# Fitting a minibinder to a SUKH-3 domain protein

How does a small protein cover a greasy patch while also satisfying the charges and backbone groups around it? That is the problem posed by our target, a SUKH-3 domain containing protein from Actinomycetes, where aliphatic and aromatic side chains lie beside acidic residues and polar loops.

The target sequence is: MTRAQELLLRAGWRSDRHVDVERMVAELDVAGYSVSLAAREFLEVFSGLVITDEEGRRALHIDGHQAARHADPDWCEAYAEGIGRAITPVGEYSHMTLVIDETGAFWGGFDAEYGLMGENIVDVIRALLIEPDSRPLDRVVPD

The starting binder, 65 residues long, is: MREEVIRLIEKDLKGPWDQDIAFEIYKKAKEYGDPELSSIALEAVFASSRNQLEELLEMAKRLNQ

A model of the two together, with the target as the first chain:
Amino acid sequence: MTRAQELLLRAGWRSDRHVDVERMVAELDVAGYSVSLAAREFLEVFSGLVITDEEGRRALHIDGHQAARHADPDWCEAYAEGIGRAITPVGEYSHMTLVIDETGAFWGGFDAEYGLMGENIVDVIRALLIEPDSRPLDRVVPD
Amino acid sequence: MREEVIRLIEKDLKGPWDQDIAFEIYKKAKEYGDPELSSIALEAVFASSRNQLEELLEMAKRLNQ
Repeated sequence: MTRAQELLLRAGWRSDRHVDVERMVAELDVAGYSVSLAAREFLEVFSGLVITDEEGRRALHIDGHQAARHADPDWCEAYAEGIGRAITPVGEYSHMTLVIDETGAFWGGFDAEYGLMGENIVDVIRALLIEPDSRPLDRVVPD
Repeated sequence: MREEVIRLIEKDLKGPWDQDIAFEIYKKAKEYGDPELSSIALEAVFASSRNQLEELLEMAKRLNQ
């Protein structure tokens, strides 16, 4: 078991976990976000988890309700154009919005900077909470 | 051969994404005592998308050839 998988278990993830997503999907839709099947299925298992690093200092928040309220629809639209994929906000790390694309890959960034965080949630946790210095973000210049 | 793990991943891909199948995959992987197959199965337990499961299935099939 990897260190990132252990953080998921510590946060309360279980293989039989299921979250009723109908309200959060409706909130995301009303806020103007596209909710792909990949986003819905991800939220059904992972929404409500707070994954904390080994030192207890930083946390990745996965929460469809929080994402619907905190993410910026105009930012997400520009971000989707920049990466060429439809996205749904699903979480937050520090001041960075975490989004999932229609293939199940995760992206994140702040302002005009964005980057692929991982092809799956375990890789995202590794990149953000286990090995945070391993990847530069790609840049999108909005002007 | 490791066909039982492959069959369980395929079952998980075809239906609603069912976490009960994910737990069965993990149990079977431990019974095999094969570290490469066990790693693939454990990743399947923690899978976050159907595309991830498809990639893991292809990896498992390559081991089984």

At the outset, the binder's third helix lays Leu42, Val45 and Phe46 against the target's N-terminal region. In the following loop, binder Ser48 meets target Phe42, Phe46 and Ile121. Both chains have a Val45 and a Phe46, so keep an eye on whose residue is whose.

We compare each variant with the parent sequence, meaning the best design up to that point. All structures and binding outcomes here are computed predictions, with nothing measured.

## 1. Q19F and E43D

Q19F with E43D is worth a look, because it is predicted to impair binding severely. In the parent sequence, binder Gln19 on helix 2 rests against target Ser15 and Val45, while binder Glu43 grazes target Gln5. The variant has no reliable placement on the target. Phenylalanine may suit the polar loop poorly, but we cannot separate its effect from that of the shorter acid.

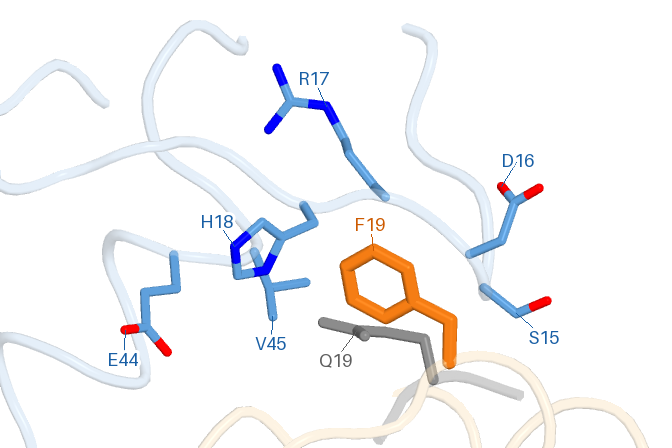
Q19F is overlaid on the parent pose near target Ser15, Arg17 and Val45, with the old side chain gray, the new one orange and target residues blue. These views use one predicted model apiece and draw its polar contacts as dashes; the description keeps to bonds found in a majority of the models.

## 2. F23Q and F46D

With F23Q and F46D on the binder, predicted affinity falls far below that of the parent sequence. Binder Phe23 only brushes target Ser15, but binder Phe46 nestles among target Met1, Gln5, Leu8, Leu9 and Trp13. No convincing complex emerges. Burying a carboxylate in that largely nonpolar patch is a likely cost, though F23Q may contribute.

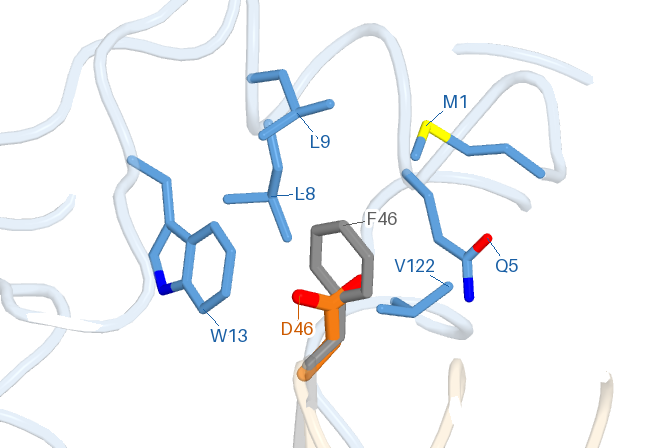
F46D is overlaid on the parent pose among target Met1, Gln5, Leu8, Leu9 and Trp13.

## 3. D20E

Against this target, the D20E variant is predicted to be a better binder than the parent sequence. Asp20, on binder helix 2, hardly reaches target Ser15 and Asp16. Glu20 lies against Asp16 and makes a backbone-to-backbone hydrogen bond with Ser15, while binder Ser48 gains contact with target Phe106. The closer fit seems to outweigh having two negative charges near each other. We carry D20E forward.

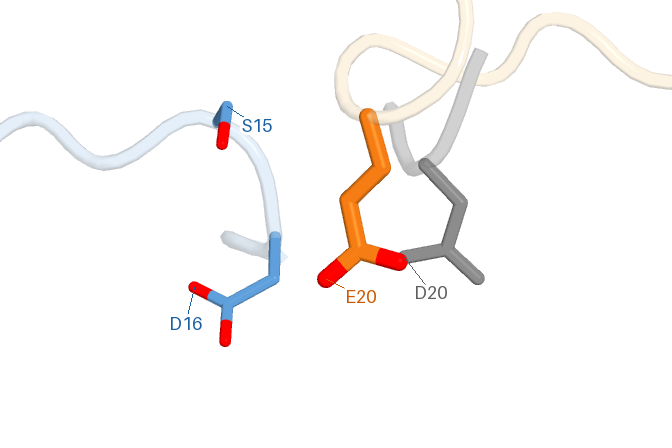
D20E is shown beside target Ser15 and Asp16.

## 4. L42K, F46K and R50K

We try L42K, F46K and R50K, and modelled binding drops sharply. Binder Leu42 normally covers target Met1 and Gln5 alongside the binder's Phe46, and binder Arg50 forms a salt bridge with target Glu41. The variant cannot be placed with confidence. Since R50K keeps its charge, the two lysines entering the nonpolar patch are the likelier cause.

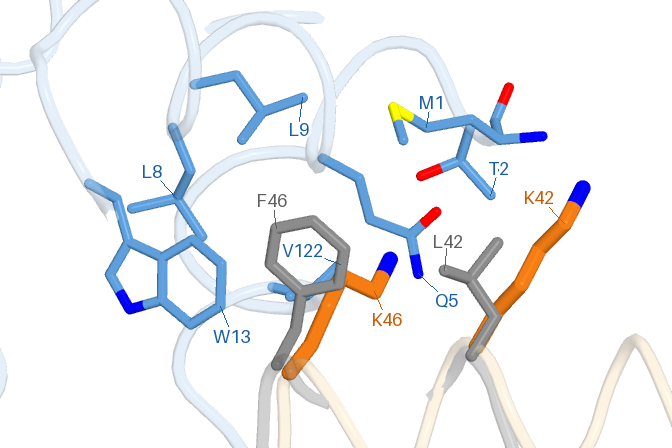
F46K and L42K are overlaid on the parent pose near target Met1, Gln5, Leu9 and Trp13.

## 5. E20N and V45A

If E20N with V45A is tested, it is expected to come out ahead of the parent sequence. Binder Asn20 gives up the glutamate's contacts, including its close approach to target Asp16, and binder Ala45 only skims the target Trp13 that valine leaned on. Lost contacts do not readily explain a gain, although relief of charge repulsion might help. Both replacements are kept.

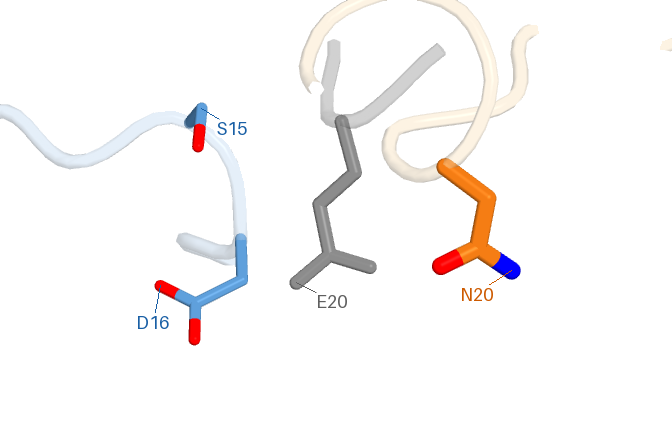
E20N is shown beside target Ser15 and Asp16.

## 6. A47G and S49N

A47G with S49N deserves attention, because it greatly weakens predicted binding. Both positions flank Ser48 in the binder's loop, with Ala47 lightly touching target Phe46, and Ser49 target Thr103 and Gly104. Such faint contacts hardly explain why no dependable pose remains. Perhaps glycine loosens the loop, or asparagine crowds it.

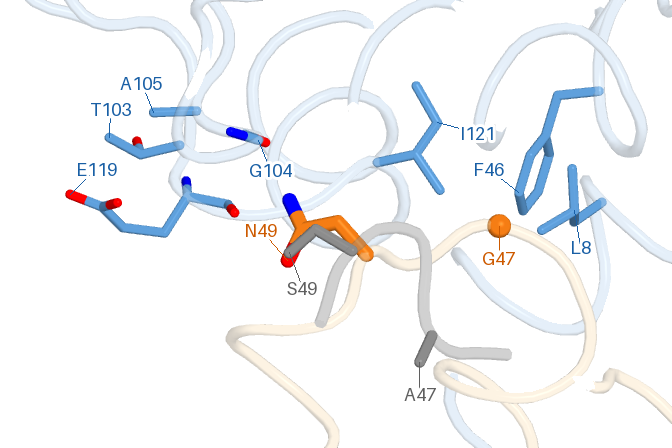
S49N and A47G are overlaid on the parent pose near target Phe46, Thr103 and Gly104.

## 7. E43D, A45E and R50L

Put E43D, A45E and R50L on the binder, and computed affinity decreases steeply, leaving the pose uncertain. Leucine cannot keep the salt bridge from Arg50, on binder helix 4, to target Glu41. A45E would bring a charge beside target Trp13, and E43D shortens a side chain that just reaches target Gln5. Any of these could contribute.

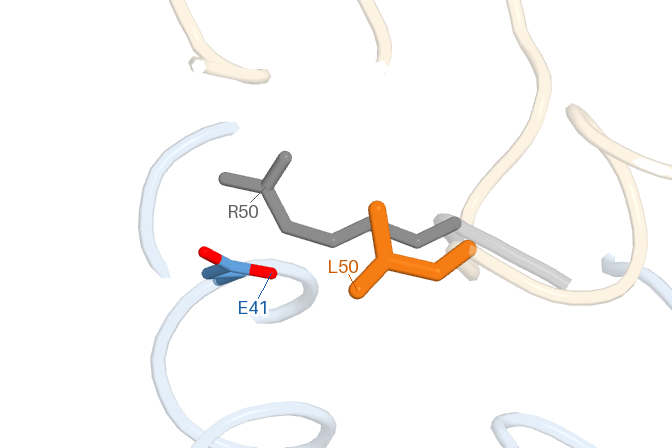
R50L is overlaid on the parent pose opposite target Glu41.

## 8. Q19W

For this target, Q19W is modelled as a worse binder than the parent sequence. Binder Gln19 sits against target Ser15, whereas Trp19 leans on target Asp16 and Val45. The indole finds contacts, then, but its bulk may be a poorer match for this loop.

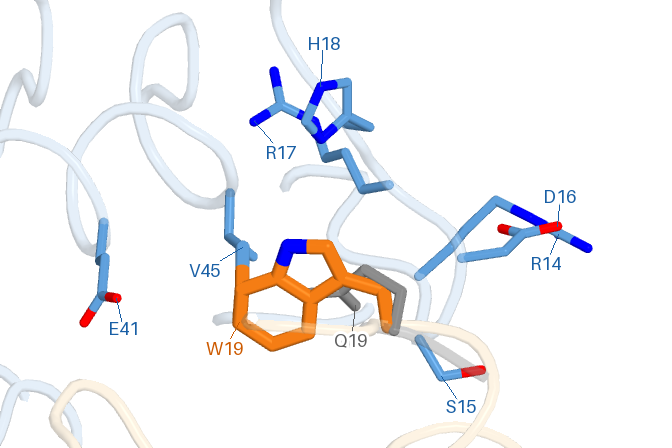
Q19W is shown with target Ser15, Asp16 and Val45.

## 9. S48K and S49E

We try S48K with S49E, and predicted binding plunges. Binder Ser48 fits against target Phe42, Phe46 and Ile121 and hydrogen-bonds to the Ile121 backbone, while binder Ser49 lies at the fringe by target Thr103 and Gly104. With two longer, charged side chains, no clear binding mode appears. Both crowding and charge burial are plausible.

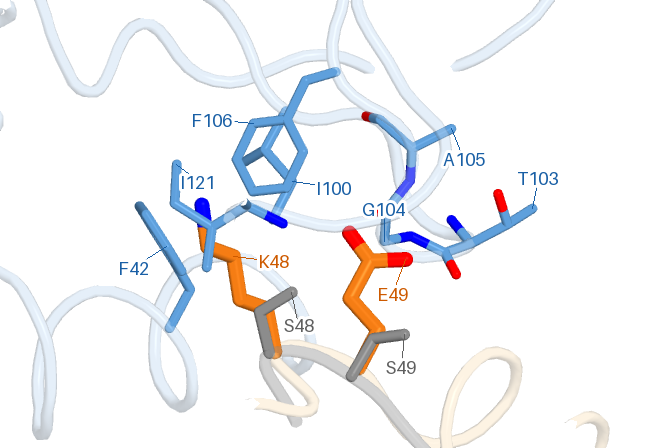
S48K and S49E are overlaid on the parent pose near target Phe42, Thr103, Gly104 and Ile121.

## 10. S48K

Tested alone, S48K is expected to finish far behind the parent sequence. Again there is no trustworthy pose, so this replacement is enough without S49E. Serine can satisfy the backbone of target Ile121 while taking up little room between aromatic rings, where lysine probably finds neither space nor a partner for its charge.

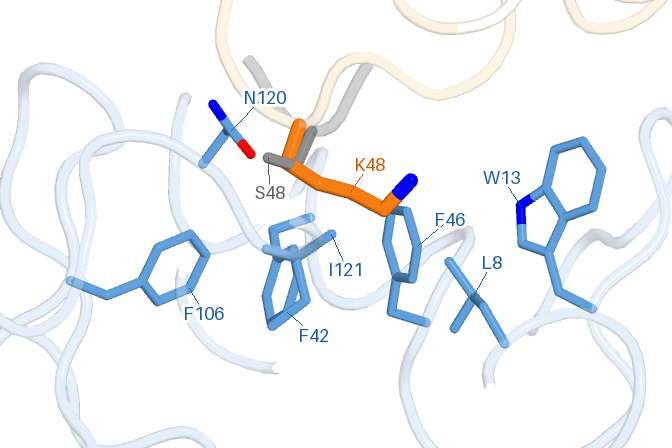
S48K is overlaid on the parent pose among target Phe42, Phe46, Phe106 and Ile121.

## 11. W17Y

W17Y merits a look, because it impairs modelled binding. Trp17, in the binder loop before helix 2, lies against target Glu41. Tyr17 loses that contact and only grazes target Val45. The smaller ring apparently cannot cover the surface that the indole does.

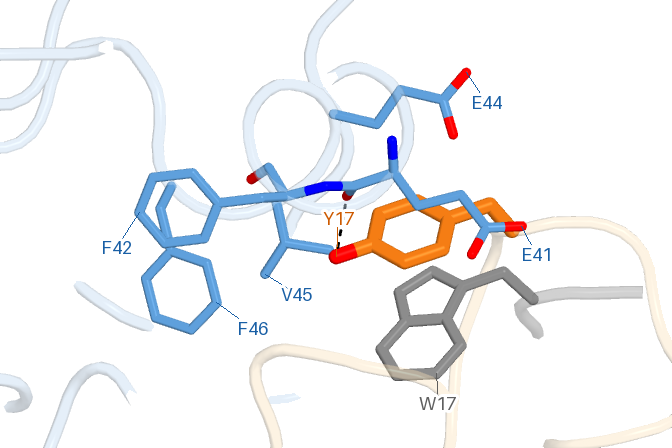
W17Y is shown near target Glu41 and Val45.

## 12. F23K, E43R and S49A

With F23K, E43R and S49A, predicted affinity is much lower than for the parent sequence. There, binder Phe23 now rests on target Ser15, while binder Glu43 and Ser49 make only glancing contacts. The variant gives up a ring, reverses a charge near target Gln5 and removes a loop hydroxyl. It yields no credible complex, and we cannot apportion the loss.

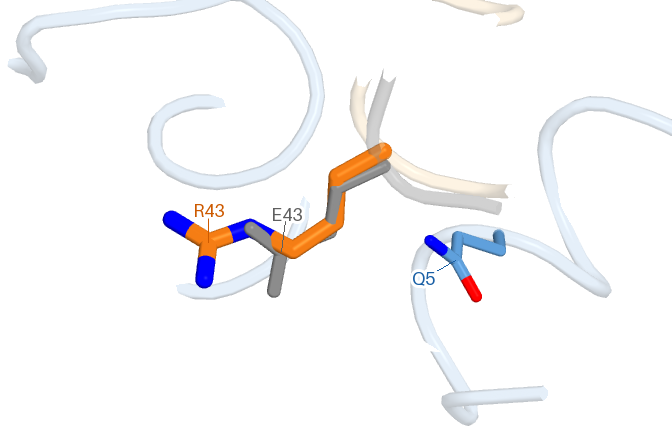
E43R is overlaid on the parent pose beside target Gln5.

## 13. W17N, R50K and N51L

Toward the target, the variant with W17N, R50K and N51L is computed to be a far worse binder, with no settled pose. Binder Trp17 and Arg50 both engage target Glu41 in the parent sequence, and binder Asn51 hydrogen-bonds to the backbone of target Thr103. Asparagine offers less surface than tryptophan, and leucine's side chain cannot hydrogen-bond, so several supports may go at once.

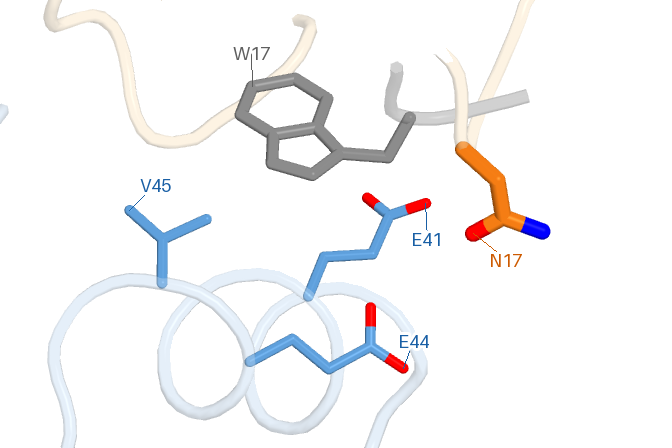
W17N is overlaid on the parent pose near target Glu41, Glu44 and Val45.

## 14. F46K and S48L

We try F46K with S48L, and computed binding falls heavily, with no reliable placement. Lysine replaces the binder's ring beside target Leu8, Leu9 and Trp13. Leucine suits the nonpolar surroundings of binder position 48 in principle, but is bulkier than serine and has no hydroxyl for the backbone of target Ile121. Either change could be responsible.

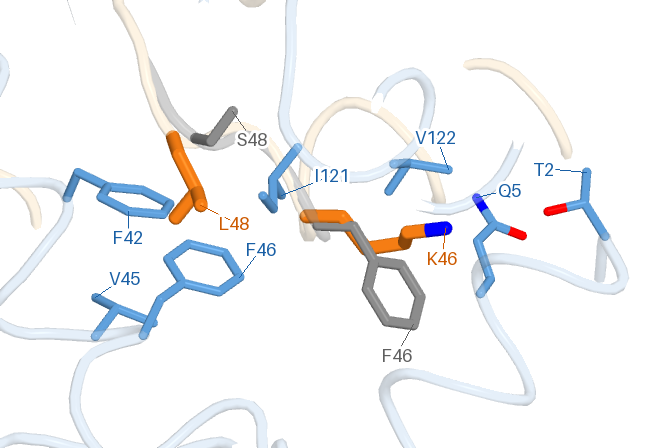
F46K and S48L are overlaid on the parent pose near target Gln5, Phe42, Phe46 and Ile121.

## 15. L42K

If L42K is tested by itself, we expect it to trail far behind the parent sequence. Binder Leu42 covers target Met1 and Gln5, and with lysine the complex is no longer well defined. This suggests that the need for nonpolar surface extends a helical turn from the binder's Phe46.

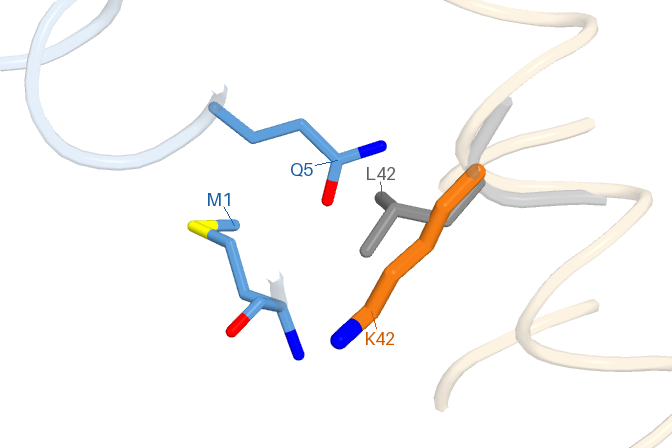
L42K is overlaid on the parent pose beside target Met1 and Gln5.

## 16. W17F, L42F and S48K

The combination of W17F, L42F and S48K is instructive, because it is predicted to weaken binding greatly. The binder adopts a different pose. Its residue 17 leaves target Glu41 for His95, Phe110 and Leu137, and its Phe42 has no lasting contact. Binder Lys48 lies against target His70, Glu92 and His95, forms a salt bridge with Glu92, and hydrogen-bonds to the backbones of Ser94 and Asp111. Attractive as these contacts look, they may simply reflect displacement from the original site.

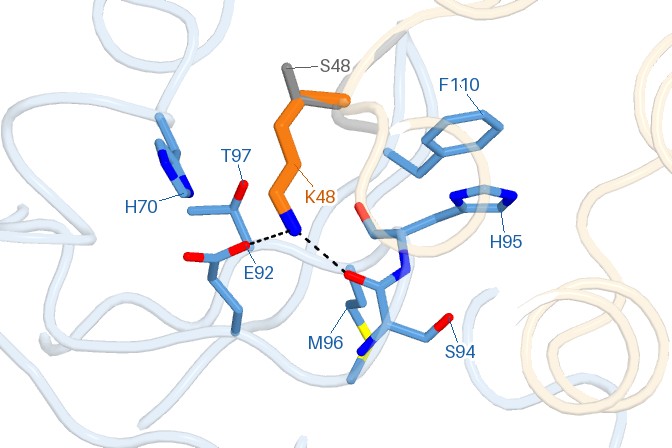
S48K is shown near target His70, Glu92, Ser94 and His95, with the parent binder overlaid on the new pose.

## 17. F46W, S48A and N51M

With F46W, S48A and N51M on the binder, modelled affinity decreases drastically and the pose is unresolved. Tryptophan may be too large for the patch around target Leu8 and Trp13. Alanine and methionine also lack the polar groups that binder Ser48 and Asn51 can offer the backbones of target Ile121 and Thr103. None of these effects is isolated.

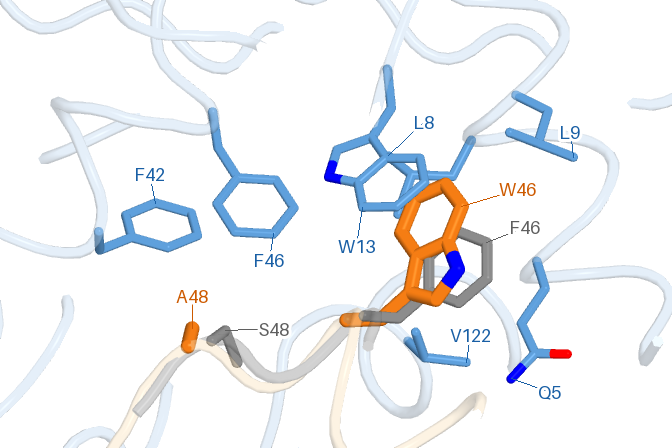
F46W and S48A are overlaid on the parent pose near target Leu8, Trp13, Phe42 and Phe46.

## 18. F23S and A45Y

On this target, F23S with A45Y is predicted to make a much poorer binder than the parent sequence. Serine removes the binder ring that meets target Ser15, while tyrosine adds a large one where binder Ala45 just reaches target Trp13. No convincing arrangement results, perhaps through lost packing, crowding or both.

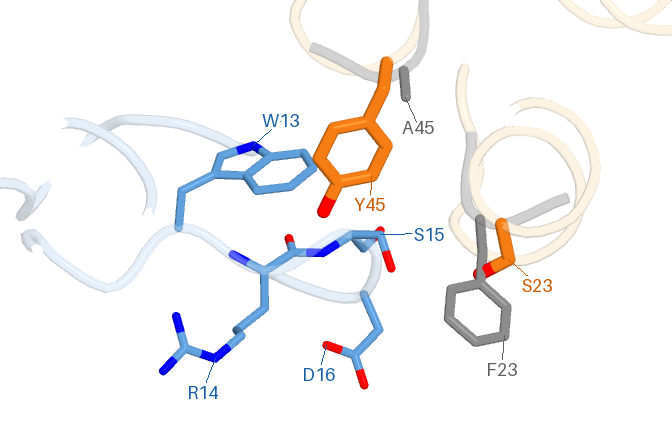
A45Y and F23S are overlaid on the parent pose near target Trp13 and Ser15.

## 19. Q19H, N20E and Y32I

We try Q19H, N20E and Y32I, and predicted binding rises. Where binder Gln19 rests on target Ser15, His19 fits against target Arg14, Ser15, Arg17 and Val45, with modelled hydrogen bonds to their backbones. Binder Glu20 regains the backbone hydrogen bond with Ser15, and binder position 32 has no steady contact before or after. Elsewhere, binder Tyr26 gains target Leu9 and Trp13, while binder Leu42 loses target Gln5.

A compact imidazole, able to donate and accept hydrogen bonds, may suit this loop better than phenylalanine or tryptophan, but no replacement can take sole credit. All three are kept.

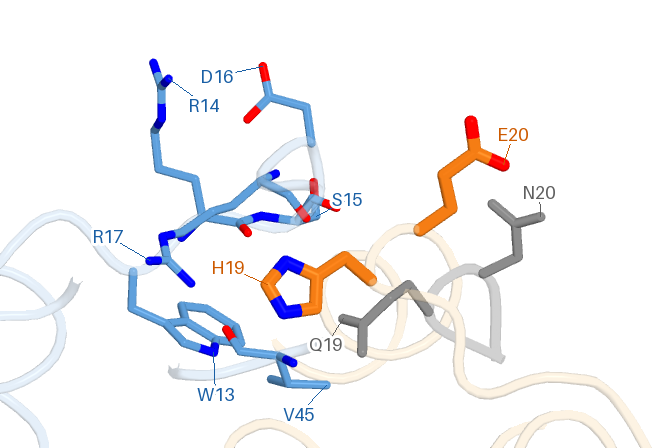
Q19H and N20E are shown with target Arg14, Ser15, Asp16, Arg17 and Val45.

## What this target wants from a binder

The best design overall is variant 19: MREEVIRLIEKDLKGPWDHEIAFEIYKKAKEIGDPELSSIALEAAFASSRNQLEELLEMAKRLNQ

It differs from the start by Q19H, D20E, Y32I and V45A, and is predicted to bind far better, with a confidently modelled interface.

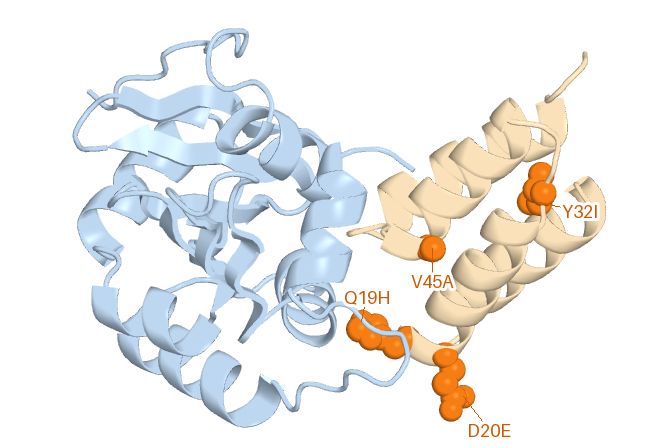
The final complex shows the target in pale blue and the binder in pale orange, with side chains that differ from the start as orange spheres.

The predictions favor a nonpolar face on binder helix 3, with Leu42 on target Met1 and the binder's Phe46 among target Leu8, Leu9 and Trp13. They also favor a small hydrogen-bonding residue, serine, at binder position 48, reaching the backbone of target Ile121. Single replacements support the roles of Leu42 and Ser48, whereas the case for Phe46 rests on its contacts and on combined replacements.

Around that core, the favored binder keeps the broad ring of Trp17 and the positive charge of Arg50 at target Glu41. It meets target backbone with polar His19, Glu20 and Asn51, and adds packing through Phe23 and Tyr26. Binder position 20 seems adaptable, since glutamate and asparagine both appear in improved variants.

The predictions disfavor lysine at binder positions 42 and 48, tyrosine at 17 and tryptophan at 19. Less directly, they argue against charge at binder position 46, bulk or charge at 45, and disturbing the loop around Ser48.